The target is profilin from Noccaea caerulescens.

Target sequence: MSGWDAYVKALTGNGQITGAAIYGQGKPPALWAASSASFIKADEVSALNTGLADSKAFDALSGTGFFINGVKFMKLNSELGHVIRGKQGEQAAVAAFSKKAIIIAVGKASPQEISNPVEKMAADLSAKGF

Starting nanobody, numbered sequentially along the chain: QVQLQESGGGLVQAGGSLRLSCAASGSISSGFAMGWYRQAPGKQRELVAHSLSPDLTVYADSVKGRFTISRDNAKNTVYLQMNSLKPEDTAVYYCNAVEFREGGSVRAYWGQGTQVTVSS

The two are predicted to dock like this:
């Protein structure tokens, strides 16, 4: 284990995050690391990447929600270009942009509790040029 | 190229302490992640602790509360303070540096390792 896998382990090691992944931004987004092979589907990452990058797609997600491994999360308290947050029952999901990556996490906690470590990691990657 | 030099290994009694150091030289920067892995005979190399950034560290569950990683970016040096050592901590400890590259690829650099032996 080295590199991006260590970043994913840092997210899941806090006890509240049950799964996480880091992708490089792009068309299509490129997998850098994930907590499991089944954490998120490629088309779901693409929808989040486009939703973070494009104002029309961002607004559309308020109506459609977004998906992680087929589970629908309702979008809330999100910021175009920065972070999408969502909730499904007791689970929250967060996708955040760094300069070159998208960090995605799911956990049994409030959206803010999941968002805090994800956004901190995005800032860390941005400071390193990612 | 990055070269890593570990120091501080040795023989210690259970309950004792050791401090490992790893100095990096060459084309290293504060953007590299640095940390420690270990490998006991007949086992796979496993993560011990990693300093991904000044405010982001990760530890193996087996060492949490006993080991502390720290980093001096001005010296490109990472340290591992190992307290309350147990016989199961006996292993070769390897320094690791990771260069994060464009496109999300990584390049890992490894030291030659330093032996830590914890006697009962």
């Amino acid at each position: 284990m080295s590199g991006w896998d260590a970043y994913v382990k840092a997210l899941t090691g806090n006890g509240q995050i049950t799964g996480a992944a880091i992708y490089g931004q792009g068309k299509p987004p490129a997998l850098w690391a994930a907590s499991s092979a089944s954490f998120i589907k490629a088309d779901e990452v693409s929808a989040l990447n486009t939703g973070l990058a494009d104002s029309k797609a961002f607004d559309a997600l308020s109506g459609t929600g977004f998906f992680i491994n087929g589970v629908k999360f309702m979008k809330l308290n999100s910021e175009l270009g920065h972070v999408i947050r969502g909730k499904q029952g007791e689970q929250a999901a967060v996708a955040a942009f760094s300069k070159k990556a998208i960090i995605i996490a799911v956990g049994k906690a409030s959206p803010q509790e999941i968002s805090n470590p994800v956004e901190k990691m995005a800032a860390d990657l941005s400071a390193k040029g990612f | 190229q990055v070269q890593l030099q570990e120091s501080g290994g040795g023989l210690v009694q259970a309950g004792g302490s050791l401090r490992l150091s790893c100095a990096a030289s060459g084309s290293i920067s504060s953007g590299f992640a640095m940390g420690w892995y270990r490998q006991a005979p007949g086992k796979q190399r496993e993560l011990v602790a990693h300093s991904l950034s000044p405010d982001l560290t990760v530890y193996a569950d087996s060492v949490k509360g006993r080991f502390t990683i720290s980093r001096d970016n001005a010296k490109n040096t990472v340290y591992l303070q190992m307290n309350s050592l147990k016989p199961e901590d006996t292993a070769v400890y390897y320094c690791n540096a990771v260069e994060f590259r464009e496109g999300g690829s990584v390049r890992a650099y490894w030291g030659q390792g330093t032996q830590v032996t914890v006697s009962s």

All structures and effects on binding described here come from a model's predictions and its scoring of the interface, not from measurement.

Q: In the binder's CDR3, Gly103 makes a backbone hydrogen bond to the target's Trp32, and Ser105 grazes the target's Trp4. What do G103T and S105E do together?

A: The design is inferior by the score, so the starting sequence remains the current lead. Thr103 only brushes the target's Lys100, and Glu105 its Phe130. Despite some new packing elsewhere, the bond to Trp32 is gone, along with binder Gly104's hydrogen bond to Trp4 and binder Glu102's salt bridge to Lys100. The loop seems to have shifted, though neither substitution can be blamed alone.

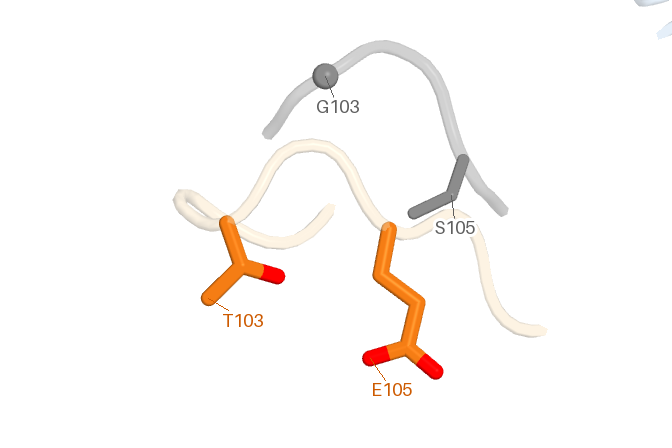
G103T and S105E with the old binder laid onto the new pose, old side chains gray and new ones orange; target residues, blue in close-ups, are too distant to be drawn here. These views use one predicted model apiece and draw its polar contacts as dashes; the text follows the consensus of the predictions, so the two can differ.

Q: Ser53 in CDR2 hydrogen bonds to Asp124, on the target's C-terminal helix. How does S53N, a larger polar residue, compare?

A: It is predicted to bind more weakly and is dropped. The model cannot place this design with confidence, so there are no reliable contacts to read. Asparagine can also donate hydrogen bonds, but its size and geometry may suit this spot less well.

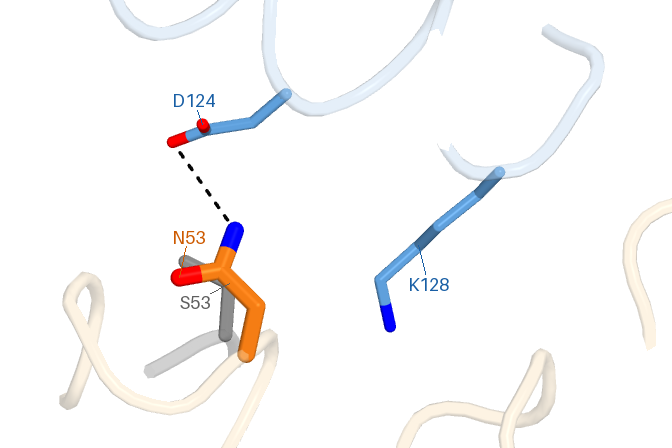
S53N beside the target's Asp124 and Lys128.

Q: What about S53A, which keeps this CDR2 residue small but removes the hydroxyl available to the target's Asp124?

A: By the score, this design is inferior to the current lead. Ala53 makes only slight contact with the target's Asp124 and Lys128, and the hydrogen bond disappears. Taken with the asparagine result, this suggests that serine's combination of small size and polarity is useful here.

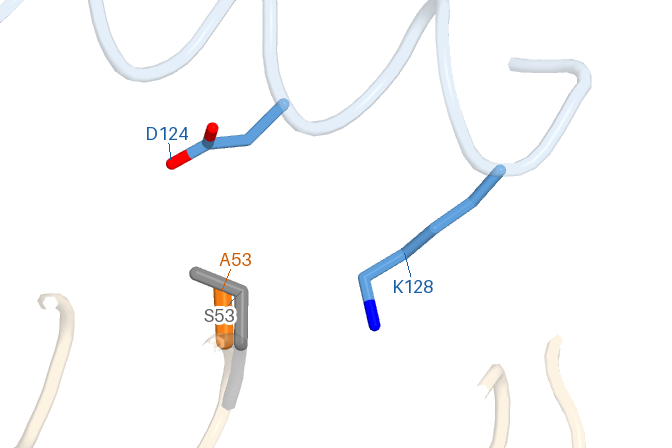
S53A with the target's Asp124 and Lys128.

Q: Ala33 in CDR1 has no consistent contact with the target. What happens with A33I?

A: Binding is predicted to be tighter, and the design becomes the current lead. Ile33 reaches lightly to the target's Gly3, Tyr7 and Lys128, so its branched nonpolar side chain probably fills space that alanine leaves empty. Binder Ser53 loses its hydrogen bond to Asp124, which shows that this bond can be given up in an otherwise favorable design.

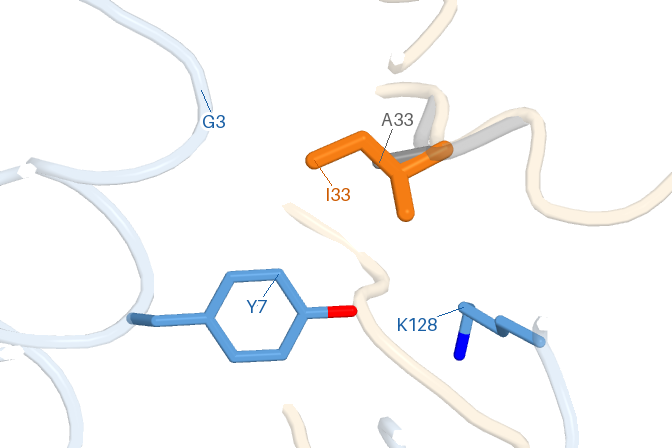
A33I among the target's Gly3, Tyr7 and Lys128.

Q: Gly104 in CDR3 hydrogen bonds through its backbone to the target's Trp4. What does adding a methyl group with G104A do?

A: The design is far inferior by the score and is discarded. Ala104 skims the target's Ser2, Leu31 and Trp32. The binder's Arg101 now bonds to Trp4 instead, and its Gly103 loses the bond to Trp32. A few packing contacts appear, but binder Leu47 leaves the target's Lys9. The loop probably needs a backbone shape or close approach that glycine allows.

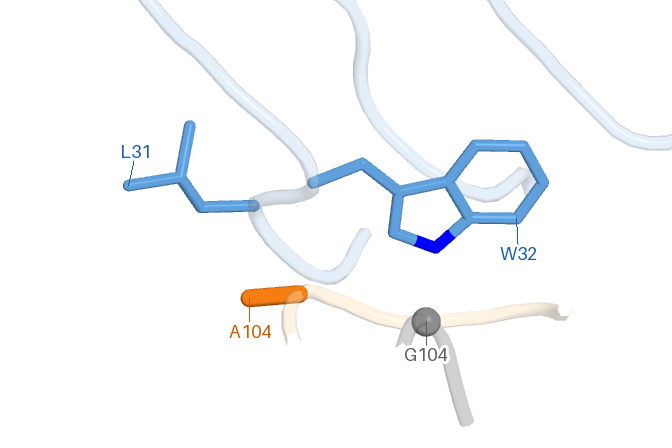
G104A near the target's Leu31 and Trp32, with the old binder laid onto the new pose.

Q: Ile33 in CDR1 lightly touches the target's Gly3, Tyr7 and Lys128, while Gly104 bonds to its Trp4. How does I33L combined with G104A fare?

A: Predicted binding is much weaker, and the model gives no dependable pose. The current lead keeps Ile33 and Gly104. Since G104A alone carries a large penalty, it could account for this result, and little can be concluded about leucine at position 33.

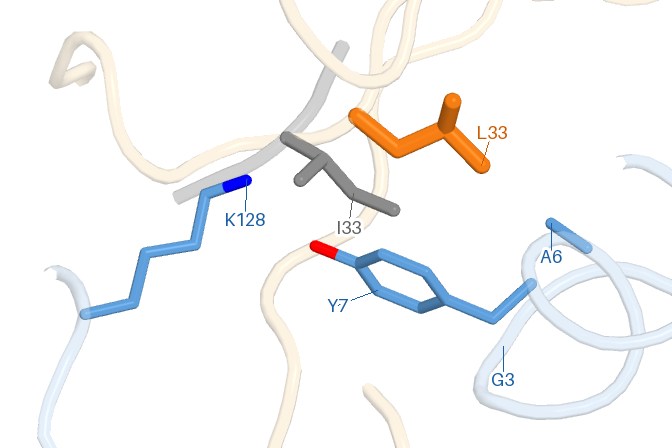
I33L with the target's Gly3, Ala6, Tyr7 and Lys128.

Q: Leu52 in CDR2 rests against Ala6 and Tyr7 of the target's N-terminal helix, and its backbone hydrogen bonds to the target's Lys128. What is the effect of L52E?

A: This design is predicted to bind far more weakly and is set aside. Its placement on the target is uncertain. A likely explanation is that a methyl group and an aromatic ring make poor surroundings for a carboxylate, which would have to shed water to sit there.

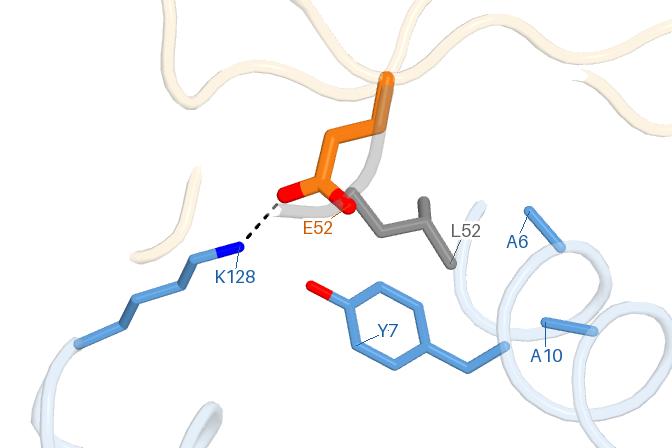
L52E with the target's Ala6, Tyr7, Ala10 and Lys128.

Q: Proline restricts the backbone, whereas glycine frees it. What does G104P do at the CDR3 residue that bonds to the target's Trp4?

A: The score marks it as inferior, though less severely than alanine, and Gly104 stays. Pro104 lies against the target's Trp32, and binder Glu102 packs against Trp32 and Lys100. As with alanine, the Trp4 bond passes to binder Arg101, and Gly103 loses its bond to Trp32. Both replacements appear to rearrange the loop, with proline's packing perhaps recovering part of the cost.

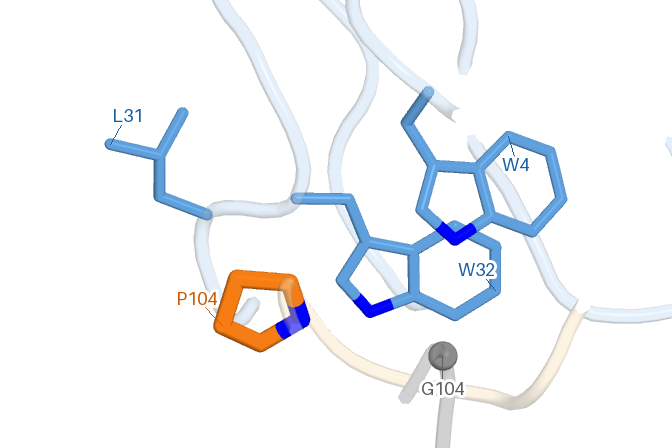
G104P near the target's Trp4, Leu31 and Trp32, with the old binder laid onto the new pose.

Q: Gly103 in CDR3 holds the target's Trp32 by a backbone hydrogen bond. How does G103S perform on its own?

A: Weaker binding is predicted, so the current lead stands. Ser103 retains only a faint contact with Trp32. The missing hydrogen bond is the likely cost, as it is also absent from the design containing Thr103.

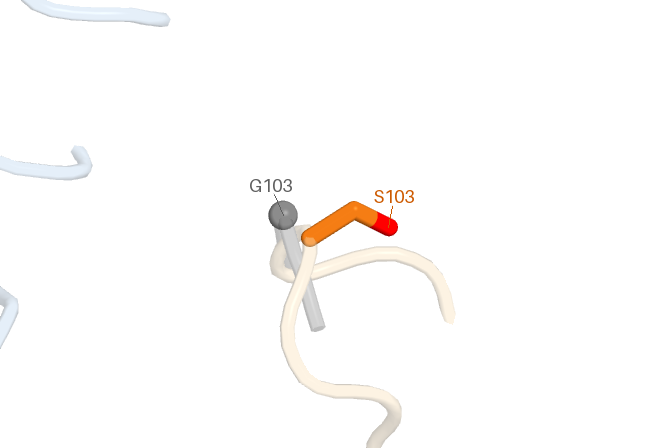
G103S, with no target residue close enough to be drawn.

Q: Val58 in CDR2 packs against Lys9 and Ala10 on the target's N-terminal helix. What follows from placing a negative charge there with V58E?

A: The design scores as far inferior and is not kept. Glu58 still meets Ala10, but it forms no salt bridge with Lys9 and loses the packing there. The binder's framework Leu47 also parts from the target's Met1 and Lys9. Valine probably fits against the nonpolar stem of the lysine, a role that an opposite charge does not fill.

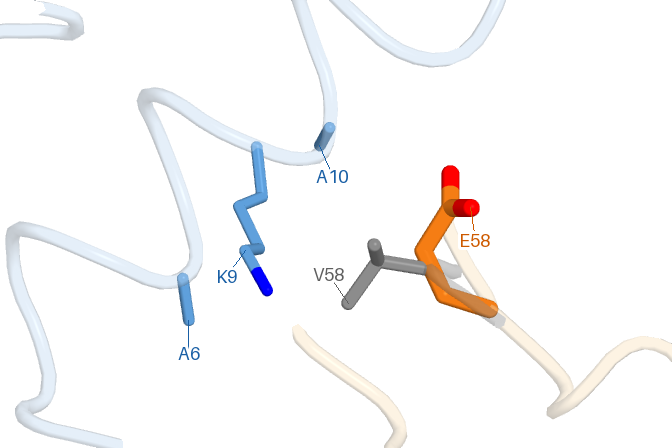
V58E beside the target's Ala6, Lys9 and Ala10.

Q: Gly31 in CDR1 just reaches the target's Lys128. What does G31A change?

A: The design is superior by the score and takes over as the current lead, carrying Ala31 together with Ile33. The new methyl group packs against Lys128, with no other contacts changing. It probably adds a little buried surface along the lysine's hydrocarbon chain.

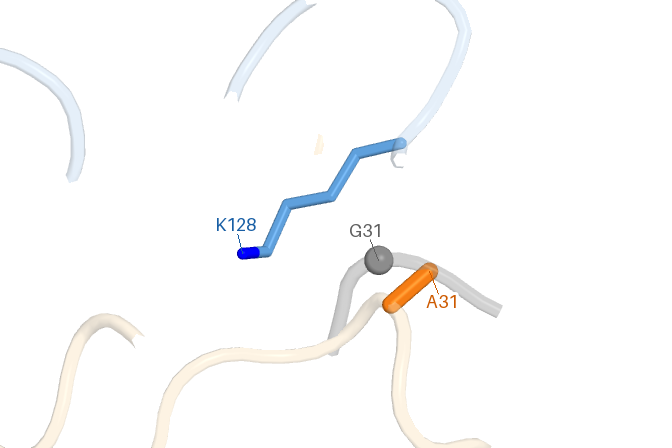
G31A next to the target's Lys128.

Q: With Ala31 in place, CDR3's Gly104 still bonds to the target's Trp4. How does G104A fare in this background?

A: Once again it is predicted to bind much more weakly, and glycine is retained. Ala104 barely reaches the target's Ser2, Leu31 and Trp32, while binder Gly103 switches its backbone bond from Trp32 to Trp4. The repeated penalty suggests a local problem in CDR3 that the CDR1 change does not relieve.

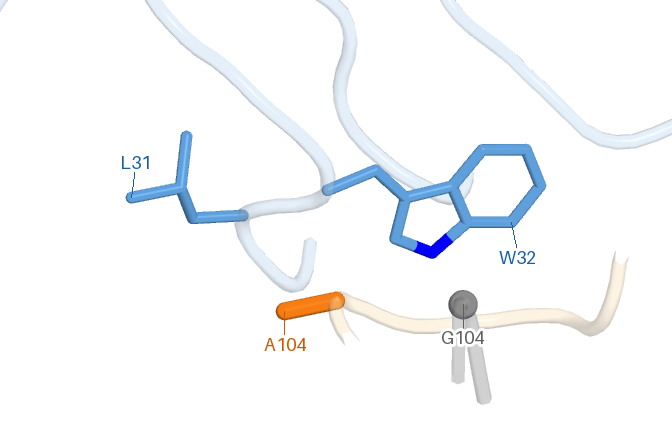
G104A with the target's Leu31 and Trp32, the old binder laid onto the new pose.

Q: The binder's Phe32, in CDR1, makes no steady contact with the target. What is the result of F32N?

A: It is inferior by the score, leaving the current lead unchanged. Asn32 makes no steady contact either, so the interface offers no explanation. The aromatic ring may help support CDR1 from within the nanobody.

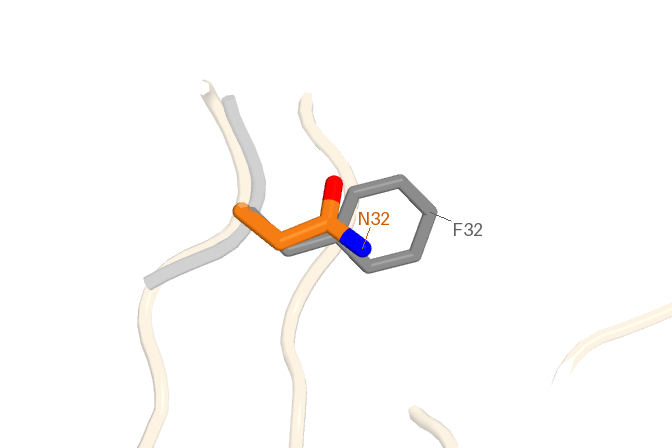
F32N, with no target residue near enough to be drawn.

Q: Val106 in CDR3 makes light contact with the target's Trp4 in the current lead. What does V106P do?

A: The prediction is for far weaker binding, with no trustworthy pose, and the substitution is dropped. Losing so light a contact seems too little to explain this. Proline removes a backbone NH and limits rotation, which may distort the nearby stretch that bonds to the target's Trp4 and Trp32.

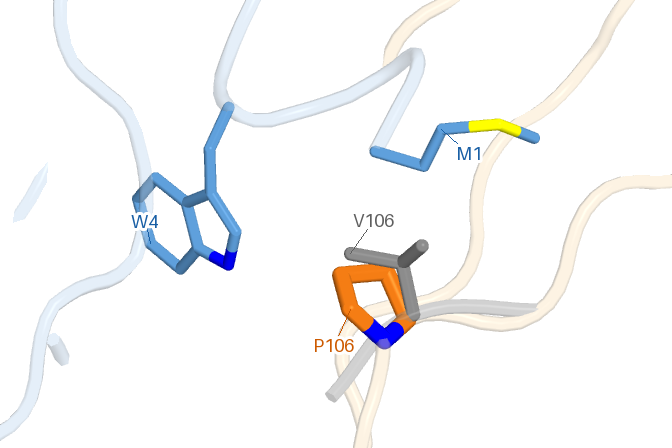
V106P near the target's Met1 and Trp4, with the variant laid onto the earlier design's pose.

Q: Ser30 in CDR1 grazes the target's Lys128, and Val58 in CDR2 sits against its Lys9 and Ala10. How do S30E and V58Y fare together?

A: By the score the pair is far inferior, and neither is kept. Glu30 still only grazes Lys128, and Tyr58 keeps valine's partners. Binder His50 and Leu56 gain packing on the target's Ala6 and Met121, respectively, but binder Gly103 loses its bond to Trp32. The bulkier tyrosine may shift the binder, though its effect cannot be separated from the glutamate's.

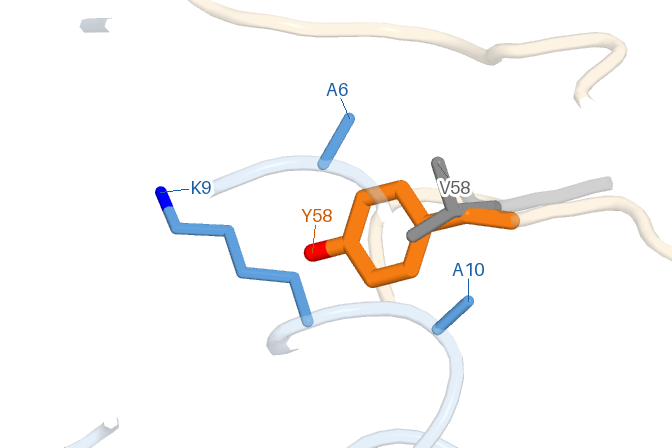
V58Y with the target's Ala6, Lys9 and Ala10.

Q: Pro54 in CDR2 has no lasting contact with the target. What comes of P54V?

A: Predicted binding is about the same, and the current lead keeps its proline. Val54 also stays clear of the target, which suggests that neither this side chain nor proline's rigidity contributes much here.

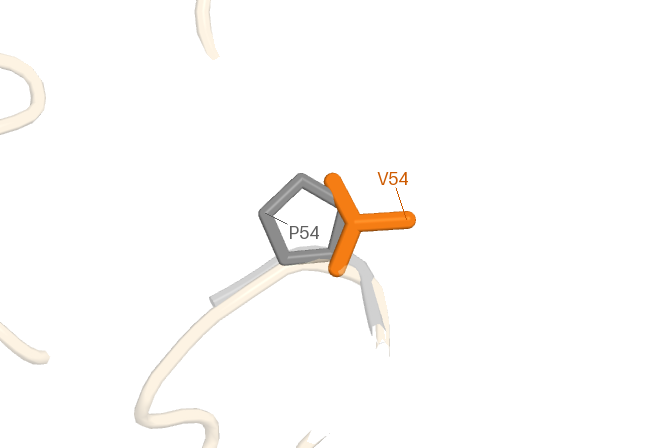
P54V, with no target residue within drawing range.

Q: Ala31 in CDR1 packs against the target's Lys128, and Arg101 in CDR3 lightly touches its Phe130. What happens with A31F and R101L?

A: This design is predicted to bind more tightly and becomes the current lead with both substitutions. Phe31 settles against the target's Tyr7, Leu125, Lys128 and Phe130, while Leu101 still only brushes Phe130. The binder gives up Ile33's contact with Tyr7, Leu52's backbone bond to Lys128 and Glu102's salt bridge to Lys100. Filling a largely nonpolar patch between the two helices plausibly outweighs those losses, but without either substitution tested alone, the credit remains shared.

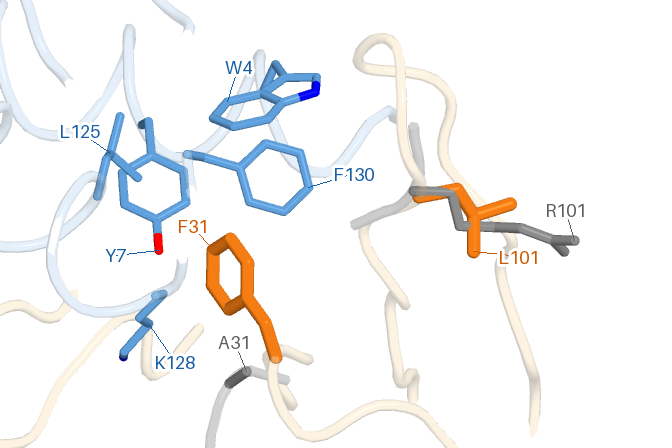
A31F and R101L with the target's Trp4, Tyr7, Leu125, Lys128 and Phe130.

Q: Tyr59 in CDR2 skims the target's Lys9, and Gly103 in CDR3 bonds to its Trp32. What do Y59N and G103E do together?

A: The design is level with the current lead by the score and is not adopted. Asn59 has no steady contact, while Glu103 preserves the backbone bond to Trp32. Binder Tyr37 and Val106 gain packing on the target's Met1 and Ser2, respectively. At least in this combination, position 103 tolerates a side chain, so keeping the bond may matter more than keeping glycine.

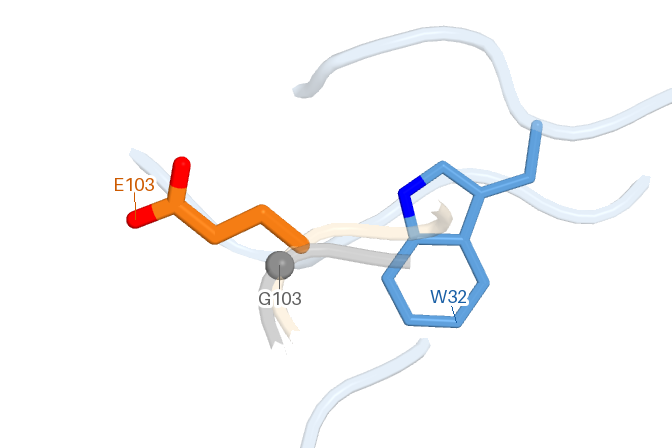
G103E beside the target's Trp32.

The best design overall carries G31F, A33I and R101L relative to the start. It is predicted to bind far more tightly than the starting nanobody, with a confidently modelled interface.

Final sequence: QVQLQESGGGLVQAGGSLRLSCAASGSISSFFIMGWYRQAPGKQRELVAHSLSPDLTVYADSVKGRFTISRDNAKNTVYLQMNSLKPEDTAVYYCNAVEFLEGGSVRAYWGQGTQVTVSS

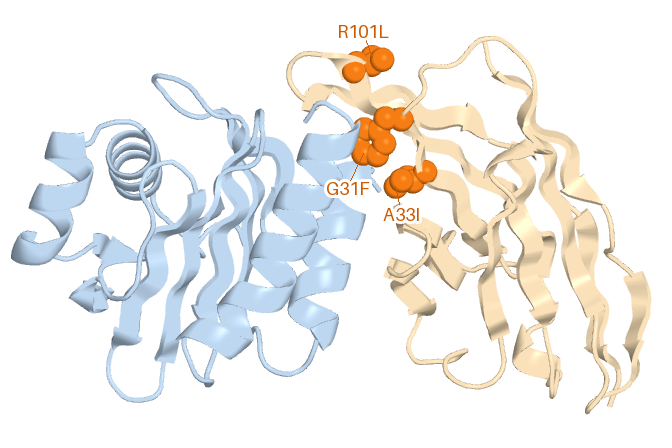
The whole final complex, with the target pale blue, the binder pale orange and the side chains that differ from the start as orange spheres.

The predictions favor a binder that covers the target's two terminal helices with nonpolar side chains. Binder Phe31 lies against Tyr7, Leu125, Lys128 and Phe130, and binder Phe100 covers Gly3, Trp4, Tyr7 and Phe130, with Val98 also meeting Gly3. Isoleucine is preferred to alanine at position 33. Along the N-terminal helix, aliphatic residues suit best: Leu52 on Ala6 and Tyr7, Val58 on Lys9 and Ala10, Leu56 on Ala10 and framework Leu47 on Lys9.

Among polar contacts, the predictions favor the backbone hydrogen bonds from binder Gly104 to the target's Trp4 and from position 103 to its Trp32. Glycine is the preferred residue at 104, while 103 appears to accept a replacement if its bond survives. Binder Asp55 forms a salt bridge with the target's Lys120 but also lies near the like-charged Asp124, and its value is untested.

The changes to avoid, according to the predictions, are glutamate at binder position 52 or 58, alanine or proline at 104, proline at 106, serine at 103, asparagine or alanine at 53, and asparagine at 32. Added nonpolar packing is favored even at the cost of some polar contacts, provided CDR3 keeps its backbone hold on the two tryptophans.